Scientist: The target is a DinB-like domain-containing protein from Acidobacteriota, possibly one domain of a longer chain. Its sequence is: MTPEIEGYLDQLLSITQDLPGVVADLTDEQFNWQRSPGSWSIAQCLDHLNLTAARFLPAMDAAIAEARRKEMLSPGPFSYPLLERWFVRSQEPPPKIRARALKRFVPRASLSIGEVVPQFIDWQERIGDRLRRADGVDLQRAKHRSPVMALFTWRLGTIFALTLAHERRHLWQARQVRIDPRFPR
The starting minibinder, at 63 residues, is: MTEEEYFEELARVMLEAFERLARRRGVELPPDADAMIRDLLAFSLADGLELSPEDLSAAVDSE

Predicted complex (target, then binder):
């Protein structure tokens, strides 16, 4: 297994192992509790990650399939452009730019912990499967048009790194809700 | 300011900041850097975050 893929799988495992600290022993009321009307609940953080995974997984599949068909194979090491590296770092917690959620991006309300958490675990397993299937692929050359606006083509290695950084960010955000002094017991 | 004007201001400020960063590092931005920036901004805004042009510029300039 290439070092970069092994590193991503280790990060994915570490993220999954951190999940109980965020969601263990919560009621649906606690899961959906918001610190203020404009902030996200633990539920909304996880549901956002589930929705993001659903958008990005097809891009991973397409990039892997095309790369293998075209024999774009390399053990690495890989190098990524400055802008892509900066963007991945910018997703890491804690956020360096203070921001407020915009009302027009209101997540879904009244989410079930018994549905959202198992869905997140299922997405972690699916991402892990894609990482393993990408072993030996040239992660720098393999790419797919952005699943966001399709204005730019993202490298497969950037897609993987972004996915993991974004998961760390929103699990960190969810953790801030859980440790808030006002969090209902 | 309209949401379109806001997005365009963020894109302009971020591109200019990355042009400064690239000069500091002795590298060139790719010819599609503007498209990359707009895509990345759309991702960030879909996270429900309001970005200040000044804070965004400063974050890139600190690199």
């Amino acid at each position: 297994m290439t070092p970069e893929i092994e590193g991503y799988l280790d990060q994915l495992l570490s993220i999954t192992q951190d999940l109980p600290g965020v969601v263990a022993d919560l009621t649906d009321e606690q899961f959906n509790w918001q610190r203020s009307p404009g902030s996200w609940s633990i539920a909304q953080c996880l549901d956002h990650l589930n929705l993001t995974a659903a958008r990005f997984l097809p891009a991973m599949d397409a990039a892997i399939a095309e790369a293998r068909r075209k024999e774009m194979l390399s053990p690495g090491p890989f190098s990524y452009p400055l802008l892509e590296r900066w963007f991945v770092r910018s997703q890491e917690p804690p956020p360096k730019i203070r921001a407020r959620a915009l009302k027009r991006f209101v997540p879904r309300a009244s989410l079930s912990i018994g549905e959202v958490v198992p869905q997140f675990i299922d997405w972690q397993e699916r991402i892990g499967d894609r990482l393993r299937r990408a072993d030996g692929v040239d992660l720098q050359r393999a790419k797919h048009r952005s699943p966001v606006m399709a204005l730019f083509t993202w490298r497969l290695g950037t897609i993987f790194a972004l996915t993991l950084a974004h998961e760390r960010r929103h699990l960190w955000q969810a953790r801030q809700v859980r440790i808030d002094p006002r969090f209902p017991r | 300011m309209t949401e379109e004007e806001y997005f365009e201001e963020l894109a302009r400020v971020m591109l200019e900041a990355f042009e400064r960063l690239a000069r500091r590092r002795g590298v060139e931005l790719p010819p599609d850097a503007d498209a990359m920036i707009r895509d990345l901004l759309a991702f960030s805004l879909a996270d429900g975050l309001e970005l200040s042009p000044e804070d965004l510029s400063a974050a890139v300039d600190s690199e």
How does this design sit on the target?

Colleague: Nothing here rests on binding measurements; structures and outcomes alike are computed. In the model, helix 1 of the binder lies against the target's Leu82, Leu83 and Trp86, with Glu3 paired to the target's Arg104. Helix 2 places Phe43 among the target's Phe56, Phe87, Gln91, Val148, Leu162 and His166, while Asp47 hydrogen-bonds to His48, His166 and His170. The binder's short strand runs along the target's Ala99 to Leu102, and helix 3 covers Ile97 and Trp86. At the C-terminus, Glu63 forms a salt bridge with the target's Arg89.

Scientist: One candidate carries two substitutions in helix 2: alanine 35 to isoleucine and arginine 38 to methionine. Do they improve complementarity at the interface?

Colleague: No, binding is predicted to worsen by a large margin, so the starting design remains the working design. Ala35 packs against the target's Leu151, and Arg38 lightly touches Met149 and Leu151. The variant has no reliable modelled placement, so its new contacts can't be read, and neither substitution can be singled out.

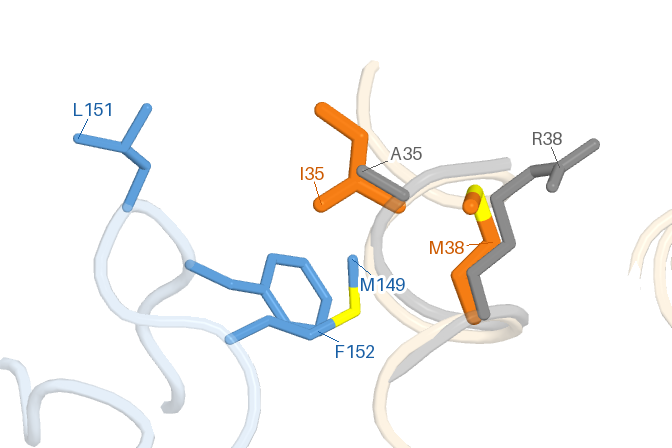
Alanine 35 to isoleucine and arginine 38 to methionine, near the target's Met149, Leu151 and Phe152; the old side chains are gray, the new ones orange and the target's residues blue. Dashes in these pictures mark polar contacts in a single prediction; the text goes by what most predictions agree on, which may be fewer bonds.

Scientist: Next come leucine 29 to glutamine, in a loop, and leucine 40 to isoleucine, in helix 2. Would they be expected to raise or lower binding?

Colleague: Raise it, most likely, and this candidate becomes the working design. Residue 29 has no steady target contact before or after. Ile40 keeps Leu40's packing on the target's Leu83, Phe87 and Trp154, while the binder's Met36 gains contact with Trp154. The contacts hardly explain the predicted gain, and the pair can't be separated.

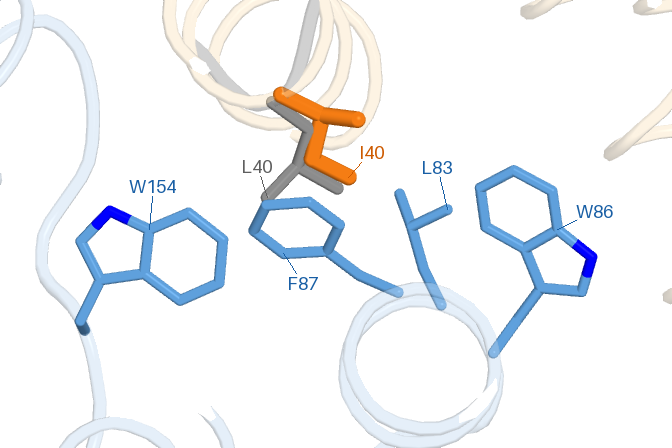
Leucine 40 to isoleucine, beside the target's Leu83, Trp86, Phe87 and Trp154.

Scientist: How does a variant with leucine 49 to lysine and leucine 51 to glutamate in the strand, plus alanine 59 to glycine in helix 3, stack up against the working design?

Colleague: Far behind it, by prediction, so the working design stands. Leu49 packs on the target's Ala99, Leu51 grazes Ile97, and Ala59 packs on Ile97. The variant's placement is too uncertain to show what replaces those contacts. Putting charge on two greasy positions plausibly hurts, but the three substitutions can't be told apart.

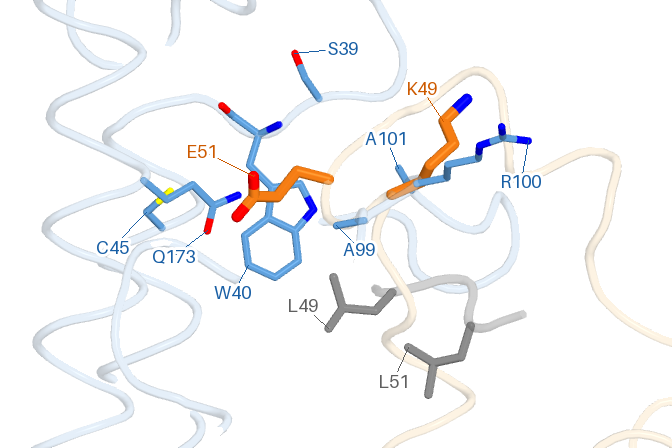
Leucine 49 to lysine and leucine 51 to glutamate, with the variant laid onto the earlier design's pose, near the target's Ser39, Trp40, Cys45, Ala99, Arg100, Ala101 and Gln173.

Scientist: Another candidate combines aspartate 32 to tryptophan in a loop, phenylalanine 43 to isoleucine in helix 2, and leucine 56 to methionine in helix 3. Is complementarity improved?

Colleague: No, binding is predicted to worsen, and the working design is kept. Ile43 holds only the target's Phe87, where Phe43 also reached Phe56, Gln91, Leu162 and His166. Trp32 gives up Phe152 for a glancing touch on Pro81, and Met56 trades Trp86 for Ile97. Isoleucine is probably too small to fill phenylalanine's place, though its share of the loss isn't isolated here.

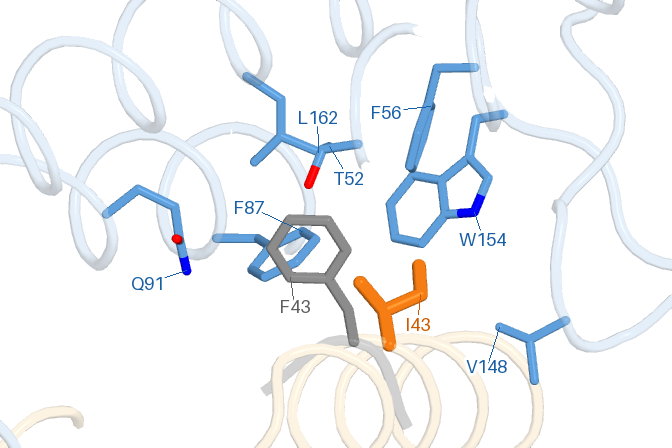
Phenylalanine 43 to isoleucine, near the target's Thr52, Phe56, Phe87, Gln91, Val148, Trp154 and Leu162.

Scientist: In helix 2, would isoleucine 37 to leucine with aspartate 47 to threonine be expected to raise or lower binding?

Colleague: The prediction is that they lower it, so the working design doesn't change. Thr47 packs on the target's His166 but loses Asp47's hydrogen bonds to His48, His166 and His170. Leu37 no longer holds Leu83. The whole pose also shifts, costing the binder's Leu21 its contact with Leu82. Losing the acidic group beside the histidines may contribute, but two substitutions and a moved pose blur the cause.

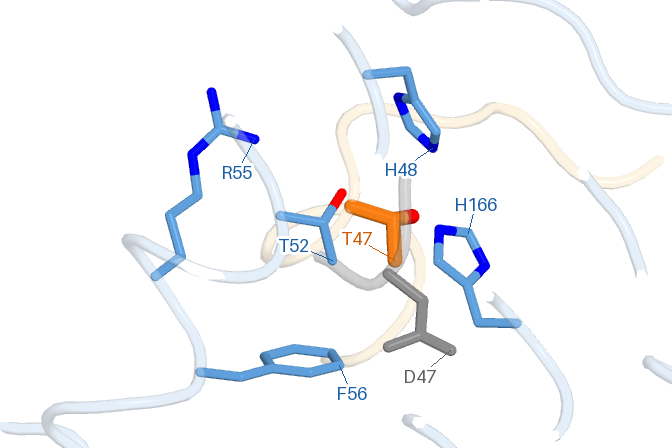
Aspartate 47 to threonine, with the old binder laid onto the new pose, near the target's His48, Thr52, Arg55, Phe56 and His166.

Scientist: How does a variant with glutamate 3 to lysine and phenylalanine 18 to tryptophan in helix 1, and aspartate 39 to alanine in helix 2, compare with the working design?

Colleague: It is predicted to fall far behind, so nothing carries forward. Lys3 loses the salt bridge with the target's Arg104. Ala39 loses the side-chain hydrogen bonds to the backbone of Met149, Leu151 and Phe152, keeping only packing on Phe152. Trp18 retains Leu83 and Trp86 and adds Leu82. The lost polar contacts are the likelier problem, with no way to divide the blame between them.

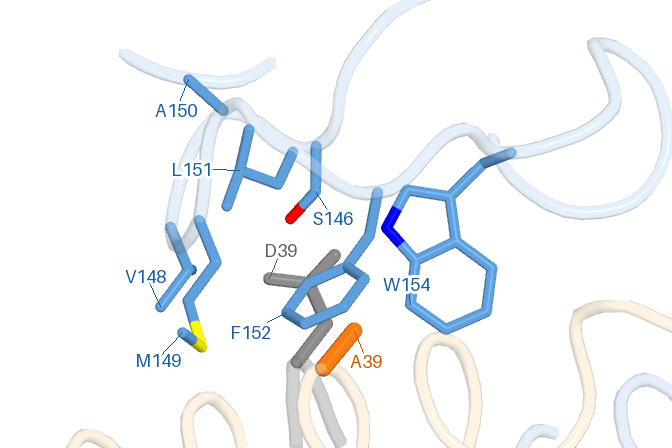
Aspartate 39 to alanine, near the target's Ser146, Val148, Met149, Ala150, Leu151, Phe152 and Trp154.

Scientist: Leucine 45 to tyrosine, near the end of helix 2, stands alone. Does it improve the fit?

Colleague: Yes, binding is predicted to improve, and Tyr45 enters the working design. Leu45 only brushes the target's Leu102, whereas Tyr45 packs on it properly. The binder's Ser52 also picks up packing on Arg98. The likely reason is size: the larger aromatic side chain offers Leu102 more surface.

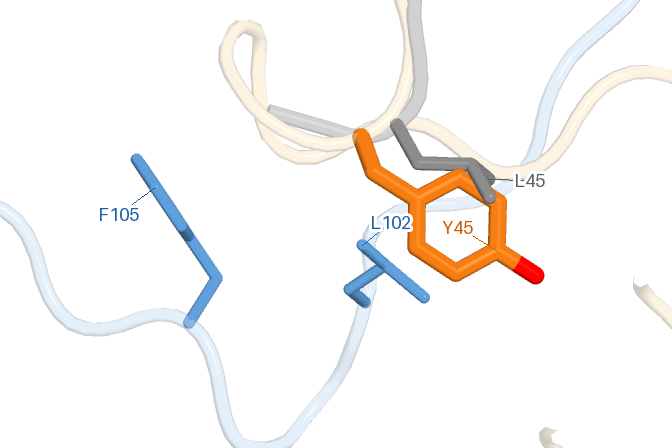
Leucine 45 to tyrosine, beside the target's Leu102 and Phe105.

Scientist: Phenylalanine 43 to valine is tried by itself in helix 2. Would it be expected to raise or lower binding?

Colleague: It is predicted to lower it, and by a lot; Phe43 stays in the working design. Val43 packs on the target's Phe87 and Val148 but loses Phe56, Gln91, Leu162 and His166. As with isoleucine, a smaller side chain without a ring probably leaves this site underfilled, and here no other substitution clouds the result.

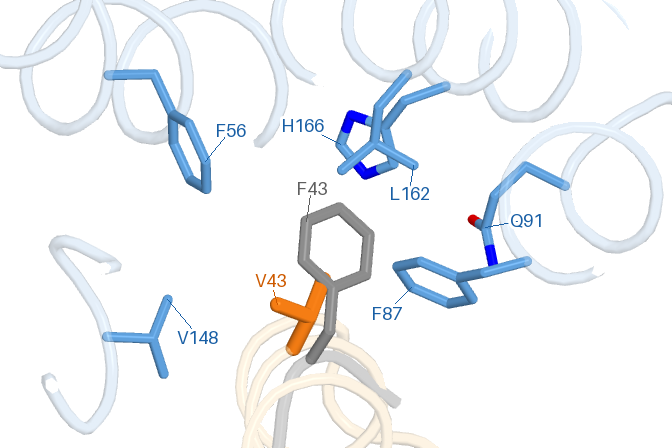
Phenylalanine 43 to valine, near the target's Phe56, Phe87, Gln91, Val148, Leu162 and His166.

Scientist: At the C-terminal end, how does glutamate 63 to leucine stack up?

Colleague: Far behind the working design, according to the prediction, so Glu63 is retained. Leu63 still packs on the target's Trp86 but can't form the salt bridge with Arg89. The binder's Leu56 also loses contact with Ile97. Removing the negative charge that faces Arg89 is the probable cause.

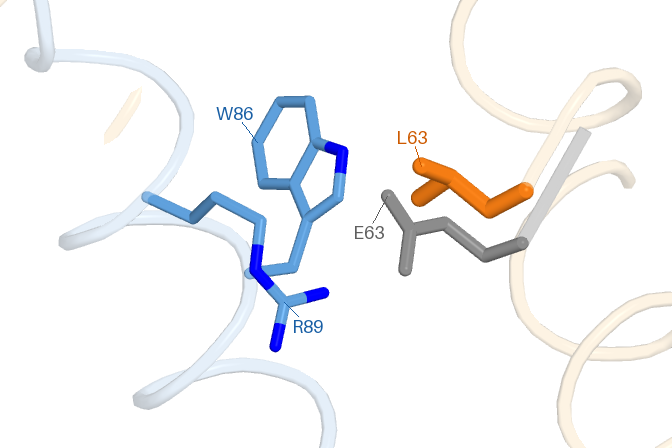
Glutamate 63 to leucine, beside the target's Trp86 and Arg89.

Scientist: In the strand, glutamate 50 to isoleucine is the only substitution in another candidate. Does it improve complementarity?

Colleague: No, binding is predicted to be about unchanged, and the working design keeps Glu50. Ile50 loses the salt bridge with the target's Arg100 but packs on it, still contacts Leu102, and preserves the backbone-to-backbone hydrogen bond with Arg100. Greasy packing probably makes up for the lost charge pairing.

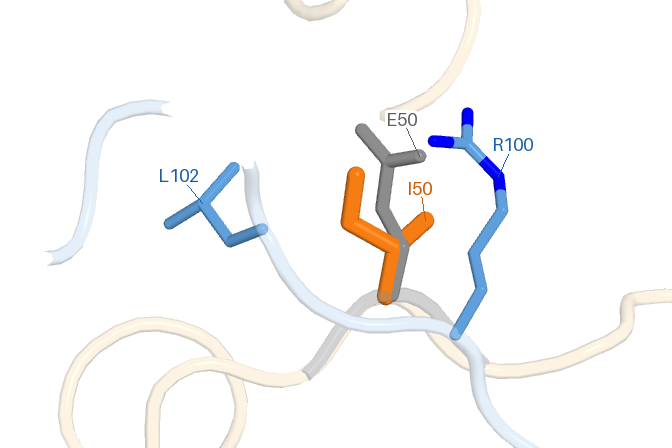
Glutamate 50 to isoleucine, beside the target's Arg100 and Leu102.

Scientist: Take isoleucine 40 to methionine in helix 2, glutamate 50 to tyrosine in the strand, and leucine 56 to lysine in helix 3, all together. Is binding expected to rise or fall?

Colleague: It is predicted to fall, and steeply; the working design remains in place. Met40 keeps the same target neighbors as Ile40. Tyr50 packs on Arg100 but loses the salt bridge and Leu102, and its backbone pairs with Ala99 instead. Lys56 drops both Trp86 and Ile97. The pose shifts, and the binder's Gly48 and Ser52 lose backbone pairings with Leu102 and Arg98. A charged lysine suits that greasy spot poorly, though the loss can't be pinned on it alone.

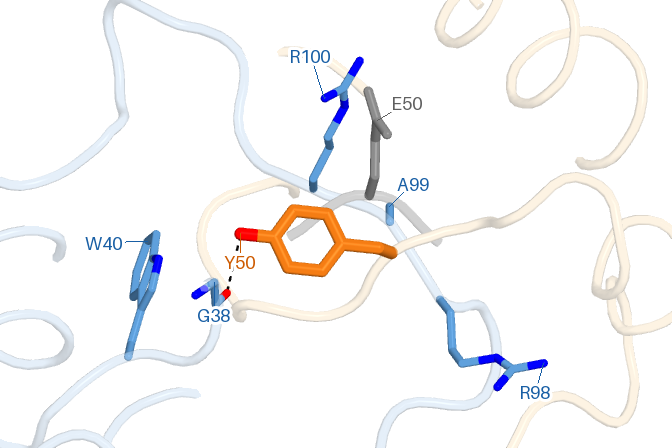
Glutamate 50 to tyrosine, with the old binder laid onto the new pose, near the target's Gly38, Trp40, Arg98, Ala99 and Arg100.

Scientist: How does leucine 21 to alanine, alone in helix 1, compare with the working design?

Colleague: It is predicted to be far behind, so Leu21 stays. Leu21 packs on the target's Leu82; Ala21 scarcely reaches it. Farther away, the binder's Leu51 loses Ile97 and Ser52 loses its backbone pairing with Arg98. Alanine is probably too small to cover Leu82, though the contacts don't show how the distant losses arise.

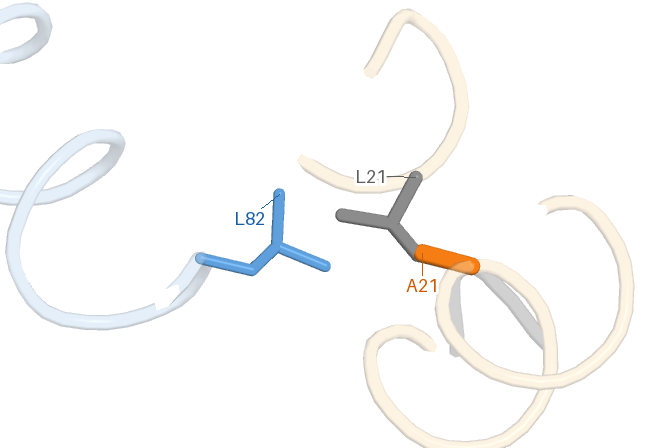
Leucine 21 to alanine, beside the target's Leu82.

Scientist: Three substitutions come together here: methionine 36 to lysine in helix 2, leucine 51 to proline in the strand, and aspartate 55 to serine in helix 3. Do they improve the interface?

Colleague: Yes, binding is predicted to improve, and all three join the working design. Lys36 keeps Met36's packing on the target's Leu83, Glu84, Phe152 and Trp154 and adds a salt bridge with Glu84, despite sitting near the like-charged Arg155. Pro51 touches the target only lightly. Ser55 loses Asp55's salt bridge with Arg98 but keeps the side-chain hydrogen bond to that residue's backbone. The new charge pairing at Glu84 is a plausible help, but no single substitution earns the credit.

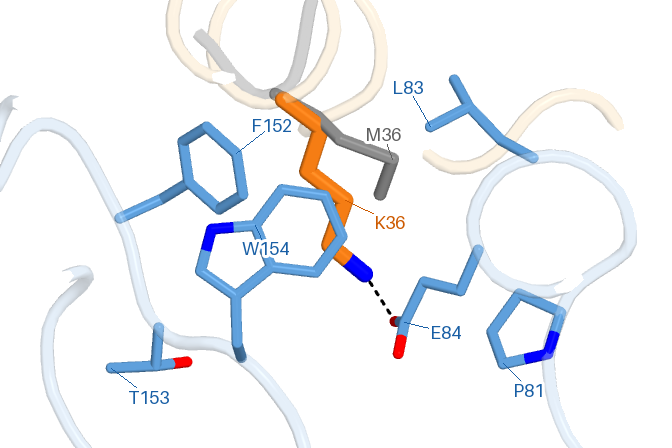
Methionine 36 to lysine, near the target's Pro81, Leu83, Glu84, Phe152, Thr153 and Trp154.

Scientist: Would glutamate 8 to aspartate in helix 1, glutamate 50 to aspartate in the strand, and serine 52 to threonine in the following loop be expected to raise or lower binding?

Colleague: Together they are predicted to lower it, and the working design is unaltered. Asp50 retains the backbone pairing and salt bridge with the target's Arg100 but loses Leu102, perhaps because aspartate is shorter. Thr52 keeps its backbone pairing with Arg98 but not the packing. Residue 8 has no steady target contact either way. Tyr45 also loses Leu102, and the three substitutions can't be ranked.

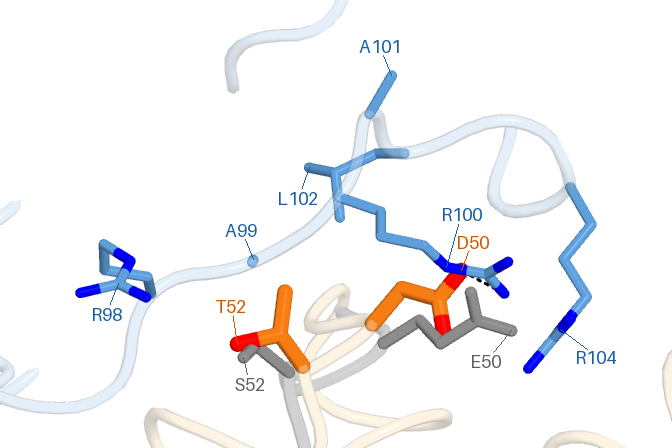
Glutamate 50 to aspartate and serine 52 to threonine, near the target's Arg98, Ala99, Arg100, Ala101, Leu102 and Arg104.

Scientist: How does serine 44 to glutamate, in helix 2, stack up?

Colleague: Roughly level with the working design, by prediction, so Ser44 is kept. Ser44 has no steady target contact. Glu44 gains a hydrogen bond to the target's Gln91 and a salt bridge with Arg169, and the binder's Asp47 pairs with Arg169 too. The contacts alone don't explain why these additions bring no predicted benefit.

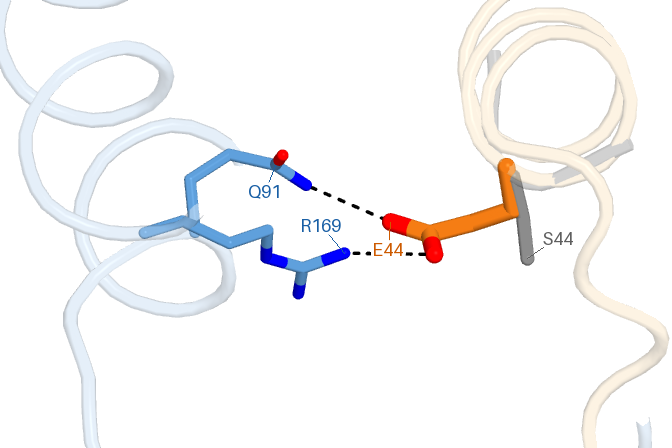
Serine 44 to glutamate, beside the target's Gln91 and Arg169.

Scientist: Does valine 27 to methionine in a loop, combined with arginine 38 to alanine in helix 2, improve complementarity?

Colleague: No, binding is predicted to worsen greatly, and the working design is retained. Ala38 only grazes the target's Met149 and Leu151, where Arg38 packs on Leu151. Met27 loses Val27's slight touch on Leu82, and the binder's Ile37 loses Leu83. Alanine's small size probably costs contact at Leu151, but the pair isn't separated.

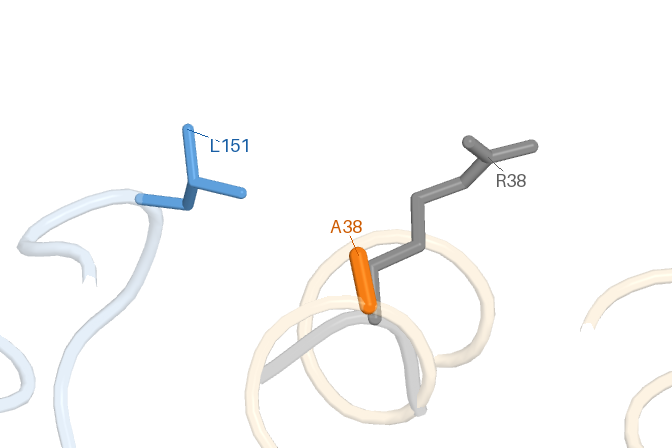
Arginine 38 to alanine, beside the target's Leu151.

Scientist: Which design is best overall, then?

Colleague: The one carrying glutamine 29, lysine 36, isoleucine 40, tyrosine 45, proline 51 and serine 55. It is predicted to bind far better than the starting design, and its modelled interface is confident. Its sequence is: MTEEEYFEELARVMLEAFERLARRRGVEQPPDADAKIRDILAFSYADGLEPSPESLSAAVDSE

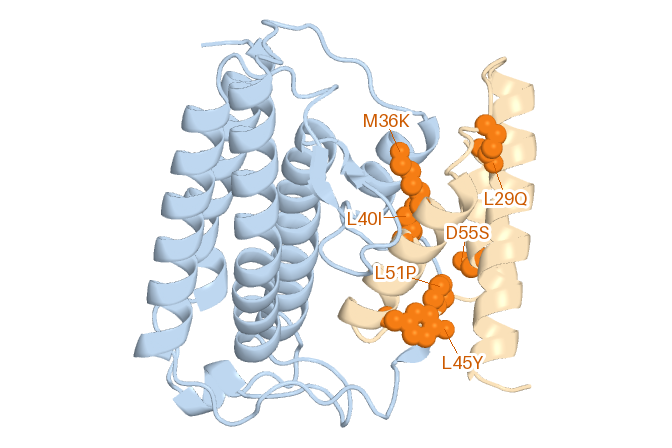
The whole final complex, with the target in pale blue, the binder in pale orange, and the side chains that differ from the start shown as orange spheres.

Scientist: What does this target want from a binder?

Colleague: The predictions favor a large aromatic at 43, surrounded by the target's Phe56, Phe87, Gln91, Leu162 and His166; isoleucine and valine both fall short. They favor leucine over alanine at 21, against Leu82, and tyrosine over leucine at 45, against Leu102. Glutamate at 63 should stay, where it can pair with Arg89 while packing on Trp86. Those lessons are the firmest, because each has a single-substitution test behind it.

Position 50 is more tolerant: glutamate and isoleucine are predicted to be level, and both contact Arg100 and Leu102. Aspartate and tyrosine there appear only in losing combinations, so their own effects remain uncertain.

Other advice is more tentative, since it comes from grouped substitutions. The predictions favor keeping acids at 3, 39 and 47, facing Arg104, the Met149 to Trp154 stretch and the histidines. They also favor arginine at 38 and a greasy residue at 56 near Ile97. Lysine at 36 looks useful beside Glu84. Avoid shrinking side chains that fill greasy sites or dropping charges that pair with the target's arginines without replacing the lost contact. Nor does an added polar contact guarantee a predicted gain, as glutamate 44 shows.